A tryptophan near the amino terminus was the most distinctive residue of the site examined here, on an ASCH domain-containing protein from Actinomycetes. The binder was an 82-residue helical minibinder. All structures and binding outcomes were predicted by computation, and none was measured.

Target sequence: MWEGYEPLVRGGVKLQTIRVDDPFVPGPVVIFFEMSSGEVVEIPAVVTAVVSMRRDELTEEIARKDGFASLAEVQAALSRHYPGLSEQARVEVVSYRLAS

Starting binder: MENLTLEQLQKVKEALDLIIEEADSPKEAKEFAENNLRPYLGEAVESILRALDKMDKEEFEFPFTRMRNMVAVAVEEAEAAQ

This is the structural model for those sequences.
Amino acid sequence: MWEGYEPLVRGGVKLQTIRVDDPFVPGPVVIFFEMSSGEVVEIPAVVTAVVSMRRDELTEEIARKDGFASLAEVQAALSRHYPGLSEQARVEVVSYRLAS
Amino acid sequence: MENLTLEQLQKVKEALDLIIEEADSPKEAKEFAENNLRPYLGEAVESILRALDKMDKEEFEFPFTRMRNMVAVAVEEAEAAQ
């Protein structure tokens, strides 16, 4: 996860992420930030939901919650991170909360 | 760094808007973050400062816009909870 988002995760603002081929299950996890200093920051969290859907089933609401201006921006980001990813490929919308 | 209040979220959003709209360089963006985000984010602002060291102006506009959009959603949710 990009280190600049750490304050938003710690502040409870970033509570969702979209993943490809990165299996999560509900339950305790640790969110890792690999800082440019070489330090690894670990944030304990709980995965509250994992919703599998096709890439073409993503919604404007999901996009908005992940900070994108539109669904088109999410699709562009997915293509940039996963070149050649099919529109029918399965993605996971992972919801989490901080472990307090 | 616990949950921010509605007022604090609004101030964070304003600071992000300032960075997006007014910073002409990564150096200015760091100054704005130090002055306007650190009061609310505390030491966590350091992650933003370090990220800016790796970016030019064309590179930082998108991630700051994404952050502002997420904060805007948090503001809306806090307003709805009142």
């Amino acid at each position: 996860m990009w280190e600049g988002y750490e304050p938003l995760v710690r502040g409870g603002v970033k509570l969702q992420t979209i993943r490809v081929d990165d299996p999560f299950v509900p339950g305790p996890v640790v969110i890792f930030f690999e800082m440019s200093s070489g330090e690894v920051v670990e944030i304990p969290a709980v995965v509250t939901a994992v919703v599998s859907m096709r890439r073409d089933e993503l919604t404007e609401e999901i996009a908005r919650k992940d900070g994108f201006a539109s669904l088109a921006e999410v699709q562009a980001a997915l293509s940039r991170h996963y070149p050649g990813l099919s529109e029918q490929a399965r993605v996971e919308v992972v919801s989490y909360r901080l472990a307090s | 760094m616990e949950n921010l209040t509605l007022e604090q979220l609004q101030k964070v959003k304003e600071a992000l808007d300032l960075i997006i709209e007014e910073a002409d360089s990564p150096k200015e963006a760091k100054e704005f973050a130090e002055n306007n985000l650190r009061p609310y984010l505390g030491e966590a602002v350091e992650s933003i400062l370090r990220a800016l060291d790796k970016m030019d102006k064309e590179e930082f506009e998108f991630p700051f816009t994404r952050m502002r959009n997420m904060v805007a959603v948090a503001v809306e949710e806090a307003e709805a909870a009142q």

Each round altered the current lead, meaning the best design so far, and substitutions were carried forward only when they improved on it.

In round 1, N to D at position 3 appeared inconsequential for predicted binding. The substitution put a negative charge in the binder's opening loop, but neither version could be placed reliably on the target, so there were no contacts to compare. The starting design remained the current lead.

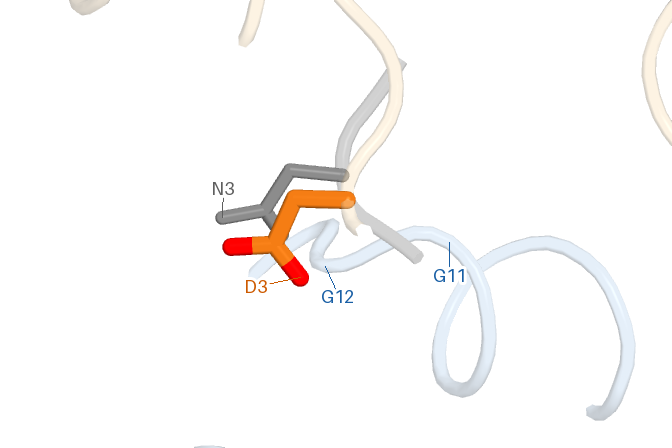
N to D at position 3 is shown with target G11 and G12, with the old side chain gray, the new one orange and target residues blue. Each close-up shows one of several predicted models, with close polar atoms joined by dashes; only those that persist from model to model count as bonds in the text.

In round 2, the variant with K to D at position 54 kept about the predicted binding strength of the current lead. Reversing this charge in helix 3 still left the binder without a well-defined position on the target.

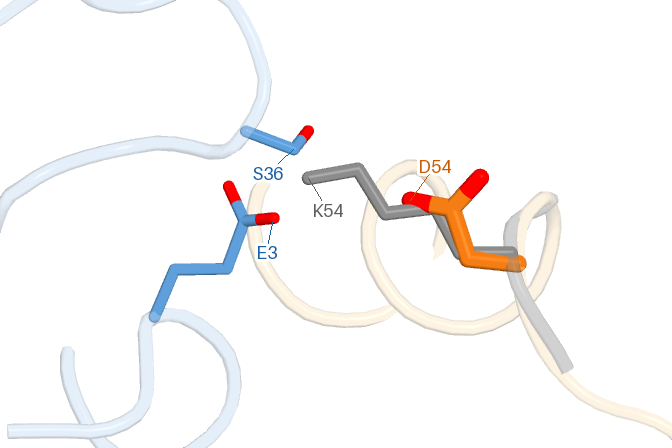
K to D at position 54 is shown with target E3 and S36.

Round 3 combined L to F at position 41 with A to P at position 51, and predicted binding was judged better. The binder now settled into a credible pose. Its F41, in helix 2, lay against target P7 and L8, while its P51, in helix 3, met target W2 and E3. Both pairings brought an aromatic ring against a proline, often a favorable arrangement, but this round could not apportion the credit. The variant became the current lead.

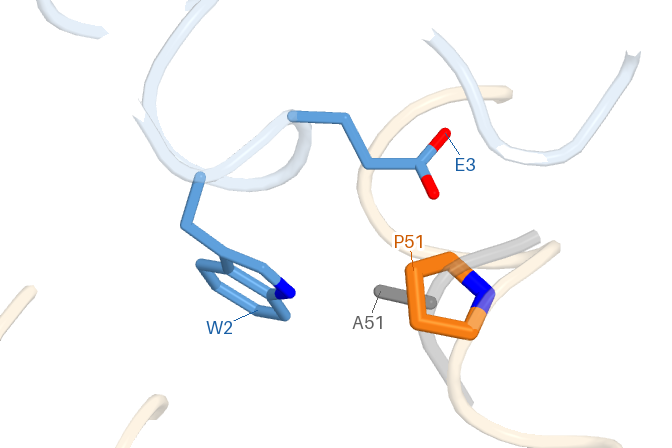
A to P at position 51 is shown with target W2 and E3.

With M to F at position 67 in round 4, the binder's modelled hold on the target was essentially unchanged. This helix 4 methionine had touched target Y5 and L8, and the ring reached W2 and G4 as well. However, binder F41 lost target L8 and binder I48 lost target G4, among other shifts, suggesting that the ring mostly redistributed the packing.

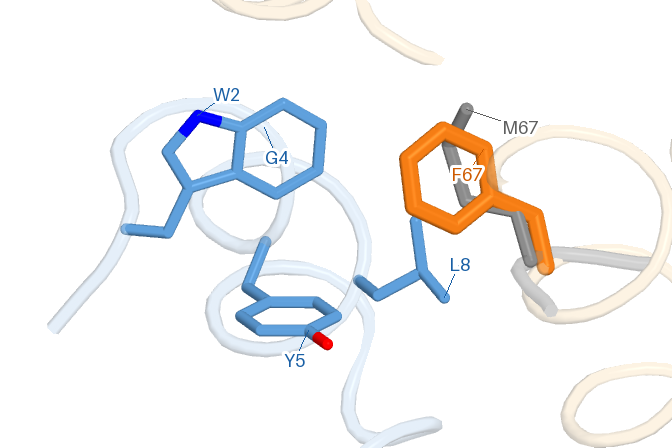
M to F at position 67 is shown with target W2, G4, Y5 and L8.

In round 5, the sequence containing I to L at position 48 was predicted to bind about as tightly as the current lead. Leucine preserved this helix 3 position's contacts with target G4 and P7 and added W2, while binder R50 slipped away from target S36. The two isomers seemed to fill the space comparably.

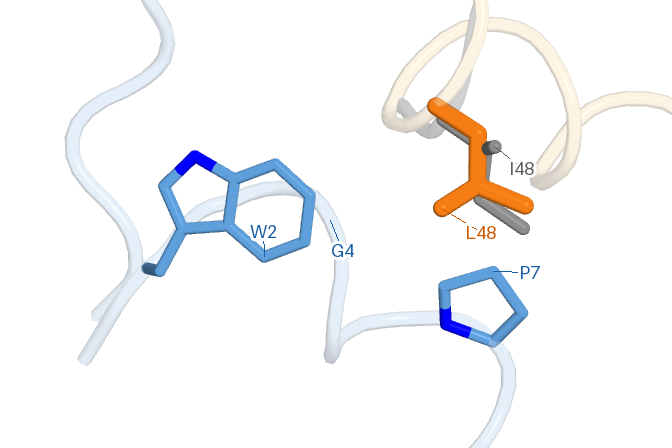
I to L at position 48 is shown with target W2, G4 and P7.

With M to W at position 1 in round 6, the binder was expected to grip the target about the same. The terminal methionine had rested on target P7 and R10, whereas tryptophan found no lasting partner. Those methionine contacts therefore probably contributed little.

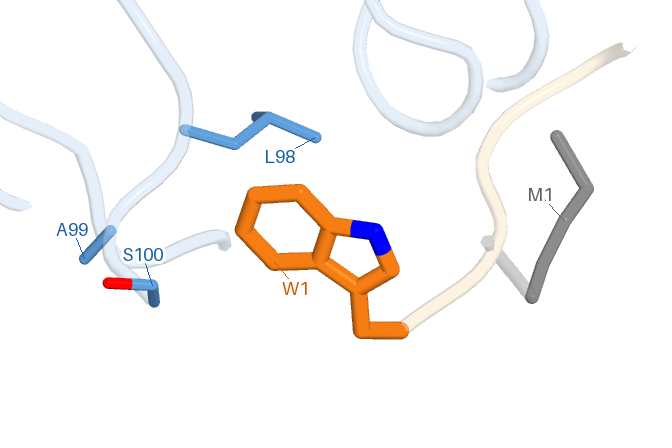
M to W at position 1 is shown with target L98, A99 and S100, with the old binder laid onto the new pose.

In round 7, F to W at position 41 together with N to S at position 69 appeared detrimental to predicted binding. Binder F41 had covered target P7 and L8, and binder N69, in helix 4, had hydrogen-bonded to the backbone of target G67. The variant could no longer be placed with confidence. Tryptophan may have been too bulky or serine too short, but the effects were not separated, and both substitutions were discarded.

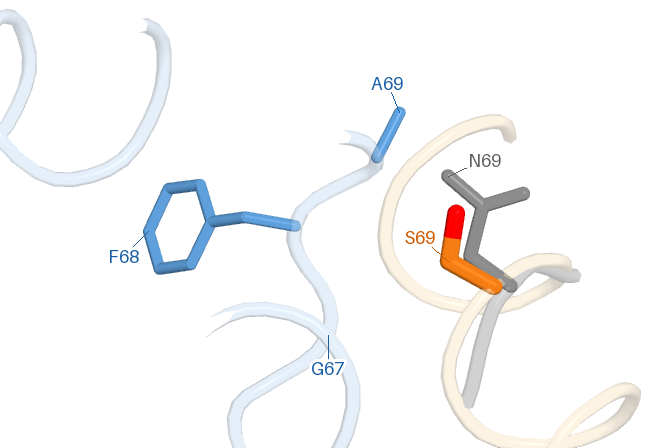
N to S at position 69 is shown with target G67, F68 and A69.

Round 8 paired N to E at position 3 with A to D at position 44, and the computed interaction kept roughly the strength of the current lead. The glutamate lay against target G12, which asparagine had only grazed. The aspartate, in helix 3, retained alanine's contact with target P7 but approached the likewise negative target E6. Small packing gains may have been offset by that repulsion and by losses elsewhere.

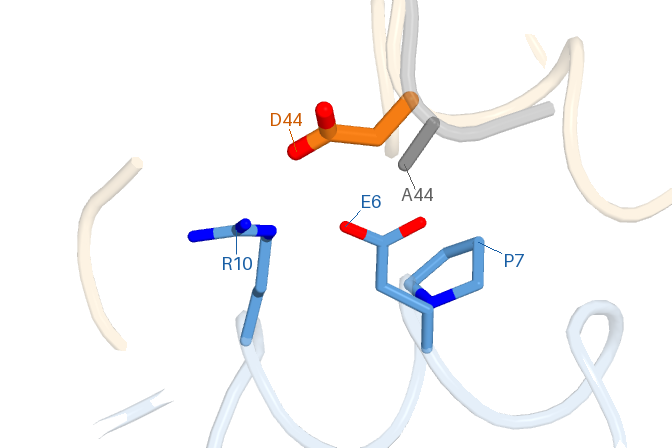
A to D at position 44 is shown with target E6, P7 and R10.

In round 9, A to Y at position 44 was compared with the current lead, and its predicted binding was judged far better. Alanine had reached only target P7, whereas tyrosine spanned P7 and R10. Binder N3 also gained contact with target G11, although binder M1 left target P7. A broad aromatic face can cover both a proline ring and an arginine side chain, which plausibly explained the gain. This substitution was carried forward.

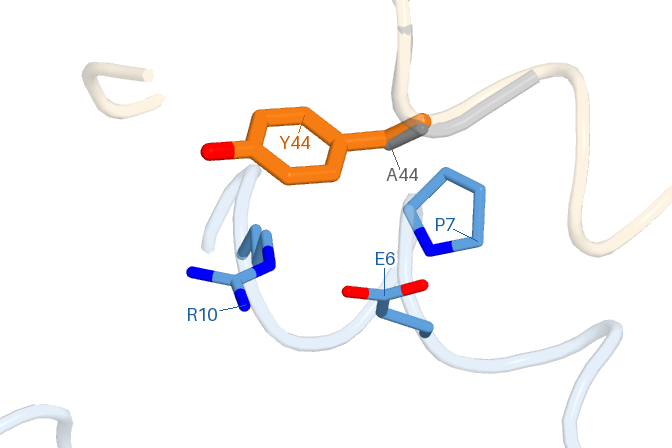
A to Y at position 44 is shown with target E6, P7 and R10.

After E to R at position 2 in round 10, the binder's predicted hold was about the same. Both side chains merely brushed target R10 and G11, so this loop position was probably too loosely engaged for its charge to matter.

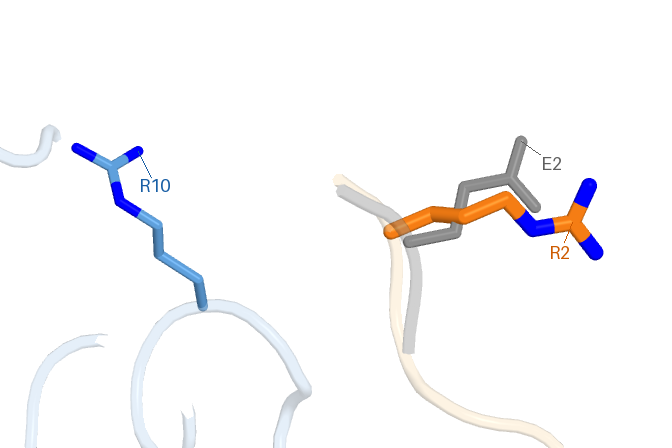
E to R at position 2 is shown with target R10.

In round 11, the sequence containing F to L at position 41 was predicted to bind more loosely. The restored leucine touched target P7 but no longer L8, and new contacts from binder F62 and V71 did not compensate. This reversal isolated one substitution from round 3 and showed that phenylalanine contributed in its own right, probably by bridging both target residues. F41 stayed in the binder.

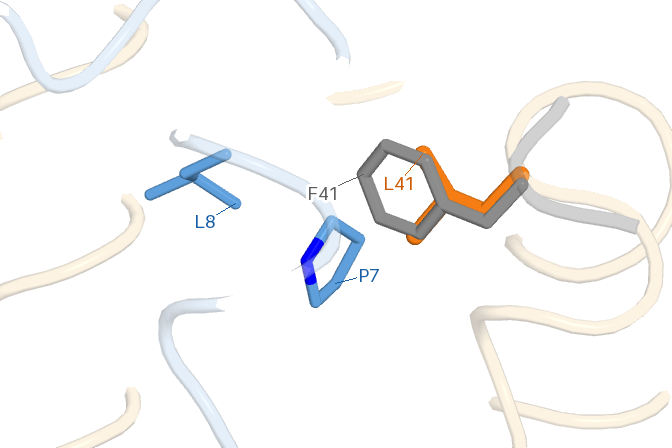
F to L at position 41 is shown with target P7 and L8.

With R to L at position 50 in round 12, the modelled binder gripped the target far worse. From helix 3, arginine had formed a salt bridge with target E3 and lain along target S36 and S37. The shorter, uncharged leucine maintained none of these contacts, a likely cause of the large loss. Arginine was retained.

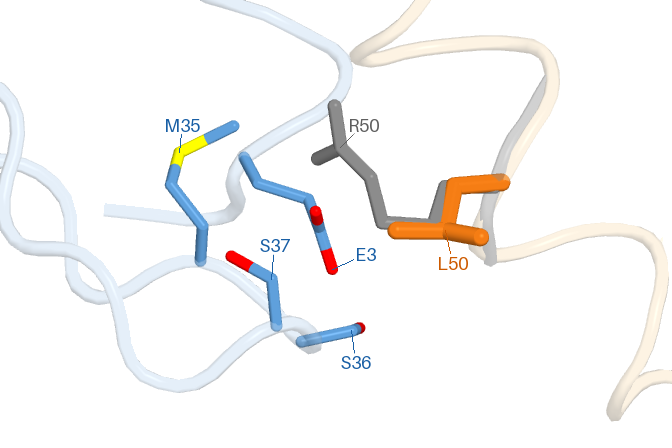
R to L at position 50 is shown with target E3, M35, S36 and S37.

In round 13, L to S at position 4 with R to F at position 50 appeared highly detrimental to predicted binding. Phenylalanine still touched target S36 but lost S37 and the salt bridge to E3. In the opening loop, serine lost leucine's packing and backbone hydrogen bond with target G11, and binder M1 and N3 also lost contacts. Either substitution could have done much of the damage, and neither was kept.

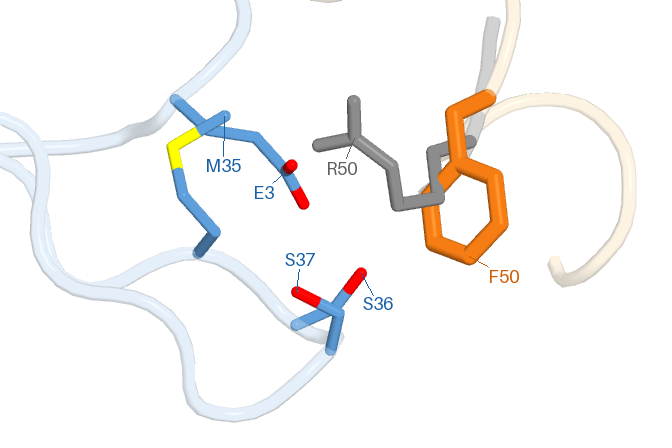
R to F at position 50 is shown with target E3, M35, S36 and S37.

In round 14, the variant with M to W at position 70 roughly matched the current lead in computed interaction strength. Methionine, in helix 4, had contacted target Y5, L8, K14 and D66. Tryptophan gave up K14, added target L15 and G67, and hydrogen-bonded to the target backbone at Q16 and K65. Meanwhile, binder R50 left target S36 and S37, and binder R66 lost its hydrogen bond to target Y5. Gains and losses apparently cancelled, and methionine stayed.

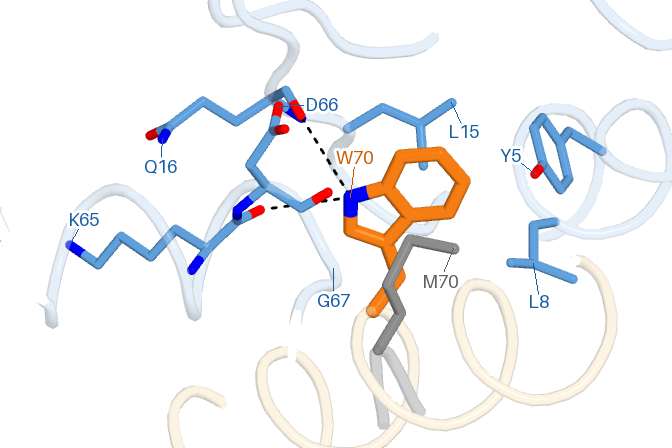
M to W at position 70 is shown with target Y5, L8, L15, Q16, K65, D66 and G67.

Round 15 introduced V to Y at position 73, and predicted binding was judged better. Valine, in helix 4, had touched only target R64. Tyrosine lay against target E61, R64 and K65 and hydrogen-bonded to E61. It probably suited this charged helix because its ring could rest on the hydrocarbon stems of the side chains while its hydroxyl met a polar partner. The variant became the current lead.

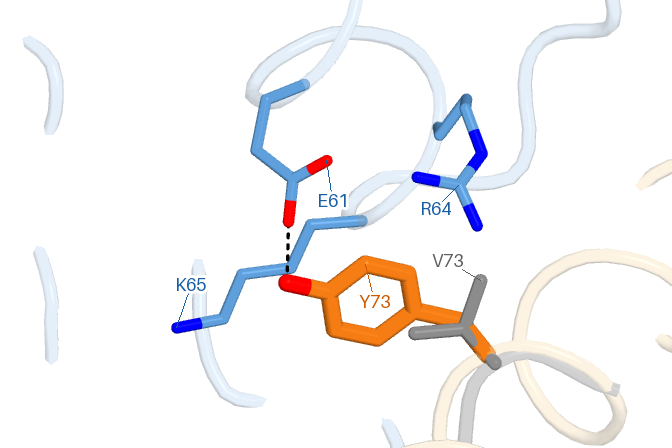
V to Y at position 73 is shown with target E61, R64 and K65.

With L to P at position 4 in round 16, the binder's predicted hold was far weaker. The backbone hydrogen bond to target G11 disappeared, as did the contacts of binder M1 with target R10 and binder N3 with target G11. Proline lacks an amide hydrogen and restricts the backbone, so it may have disrupted the loop's fit. Serine had also lost this bond in round 13, hinting that leucine's side chain helped position the loop. Leucine was retained.

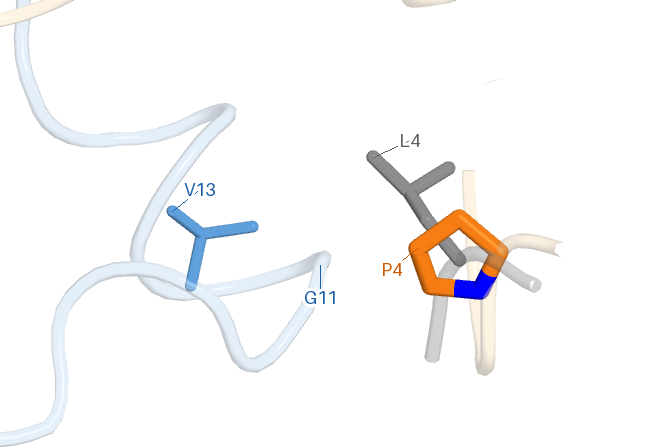
L to P at position 4 is shown with target G11 and V13.

In round 17, the sequence containing I to Y at position 48 was predicted to bind more loosely. Tyrosine kept target P7 but lost G4, and binder N3, F41 and M70 shed contacts while binder S47 and M67 gained others. Since leucine had been tolerated here, the larger ring may have fitted poorly against the target helix and shifted the interface. It was not kept.

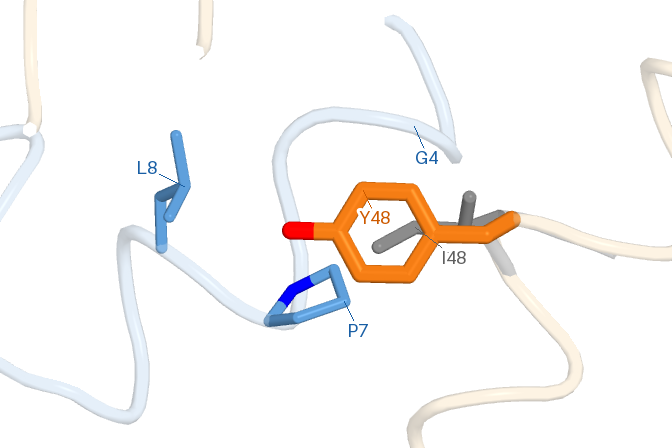
I to Y at position 48 is shown with target G4, P7 and L8.

The best design overall was the one from round 15, carrying L to F at position 41, A to Y at position 44, A to P at position 51 and V to Y at position 73. Its interface was confidently modelled, and its predicted binding was far better than that of the starting design.

Final binder: MENLTLEQLQKVKEALDLIIEEADSPKEAKEFAENNLRPYFGEYVESILRPLDKMDKEEFEFPFTRMRNMVAYAVEEAEAAQ

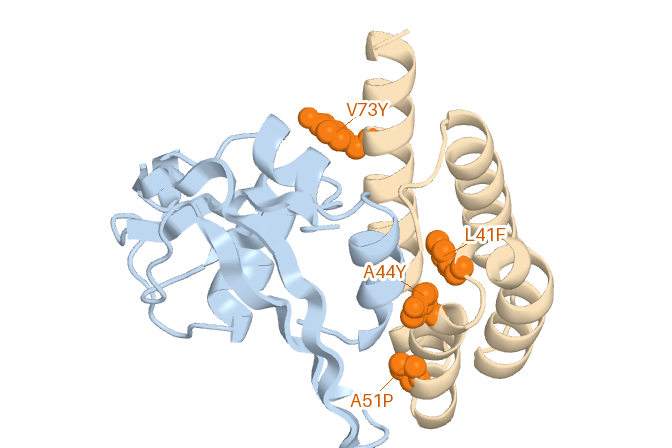
The final complex is shown with the target pale blue, the binder pale orange and the side chains that differ from the start as orange spheres.

Against this target, the predictions favored close packing around its helix from E3 to G11. That meant phenylalanine at binder position 41, tyrosine at 44 and a medium aliphatic side chain at 48. Proline at 51 lay against target W2, although it was never tested alone. Polar anchors came from an arginine at binder position 50 paired with target E3, a leucine at 4 whose backbone bonded to target G11, and a tyrosine at 73 reaching target E61. Binder helix 4 completed the surface, with M67 and M70 on target Y5 and L8, N69 on target G67, and untested salt bridges from R66 and E76 to target D66 and R64, respectively.

The predictions disfavored a hydrophobic replacement for binder R50, proline at 4, leucine at 41 and tyrosine at 48, as well as tryptophan at 41 combined with serine at 69. Aromatic rings at 1, 67 and 70 brought no net benefit. Added bulk was favored where it reached new target surface while leaving the existing anchors in place.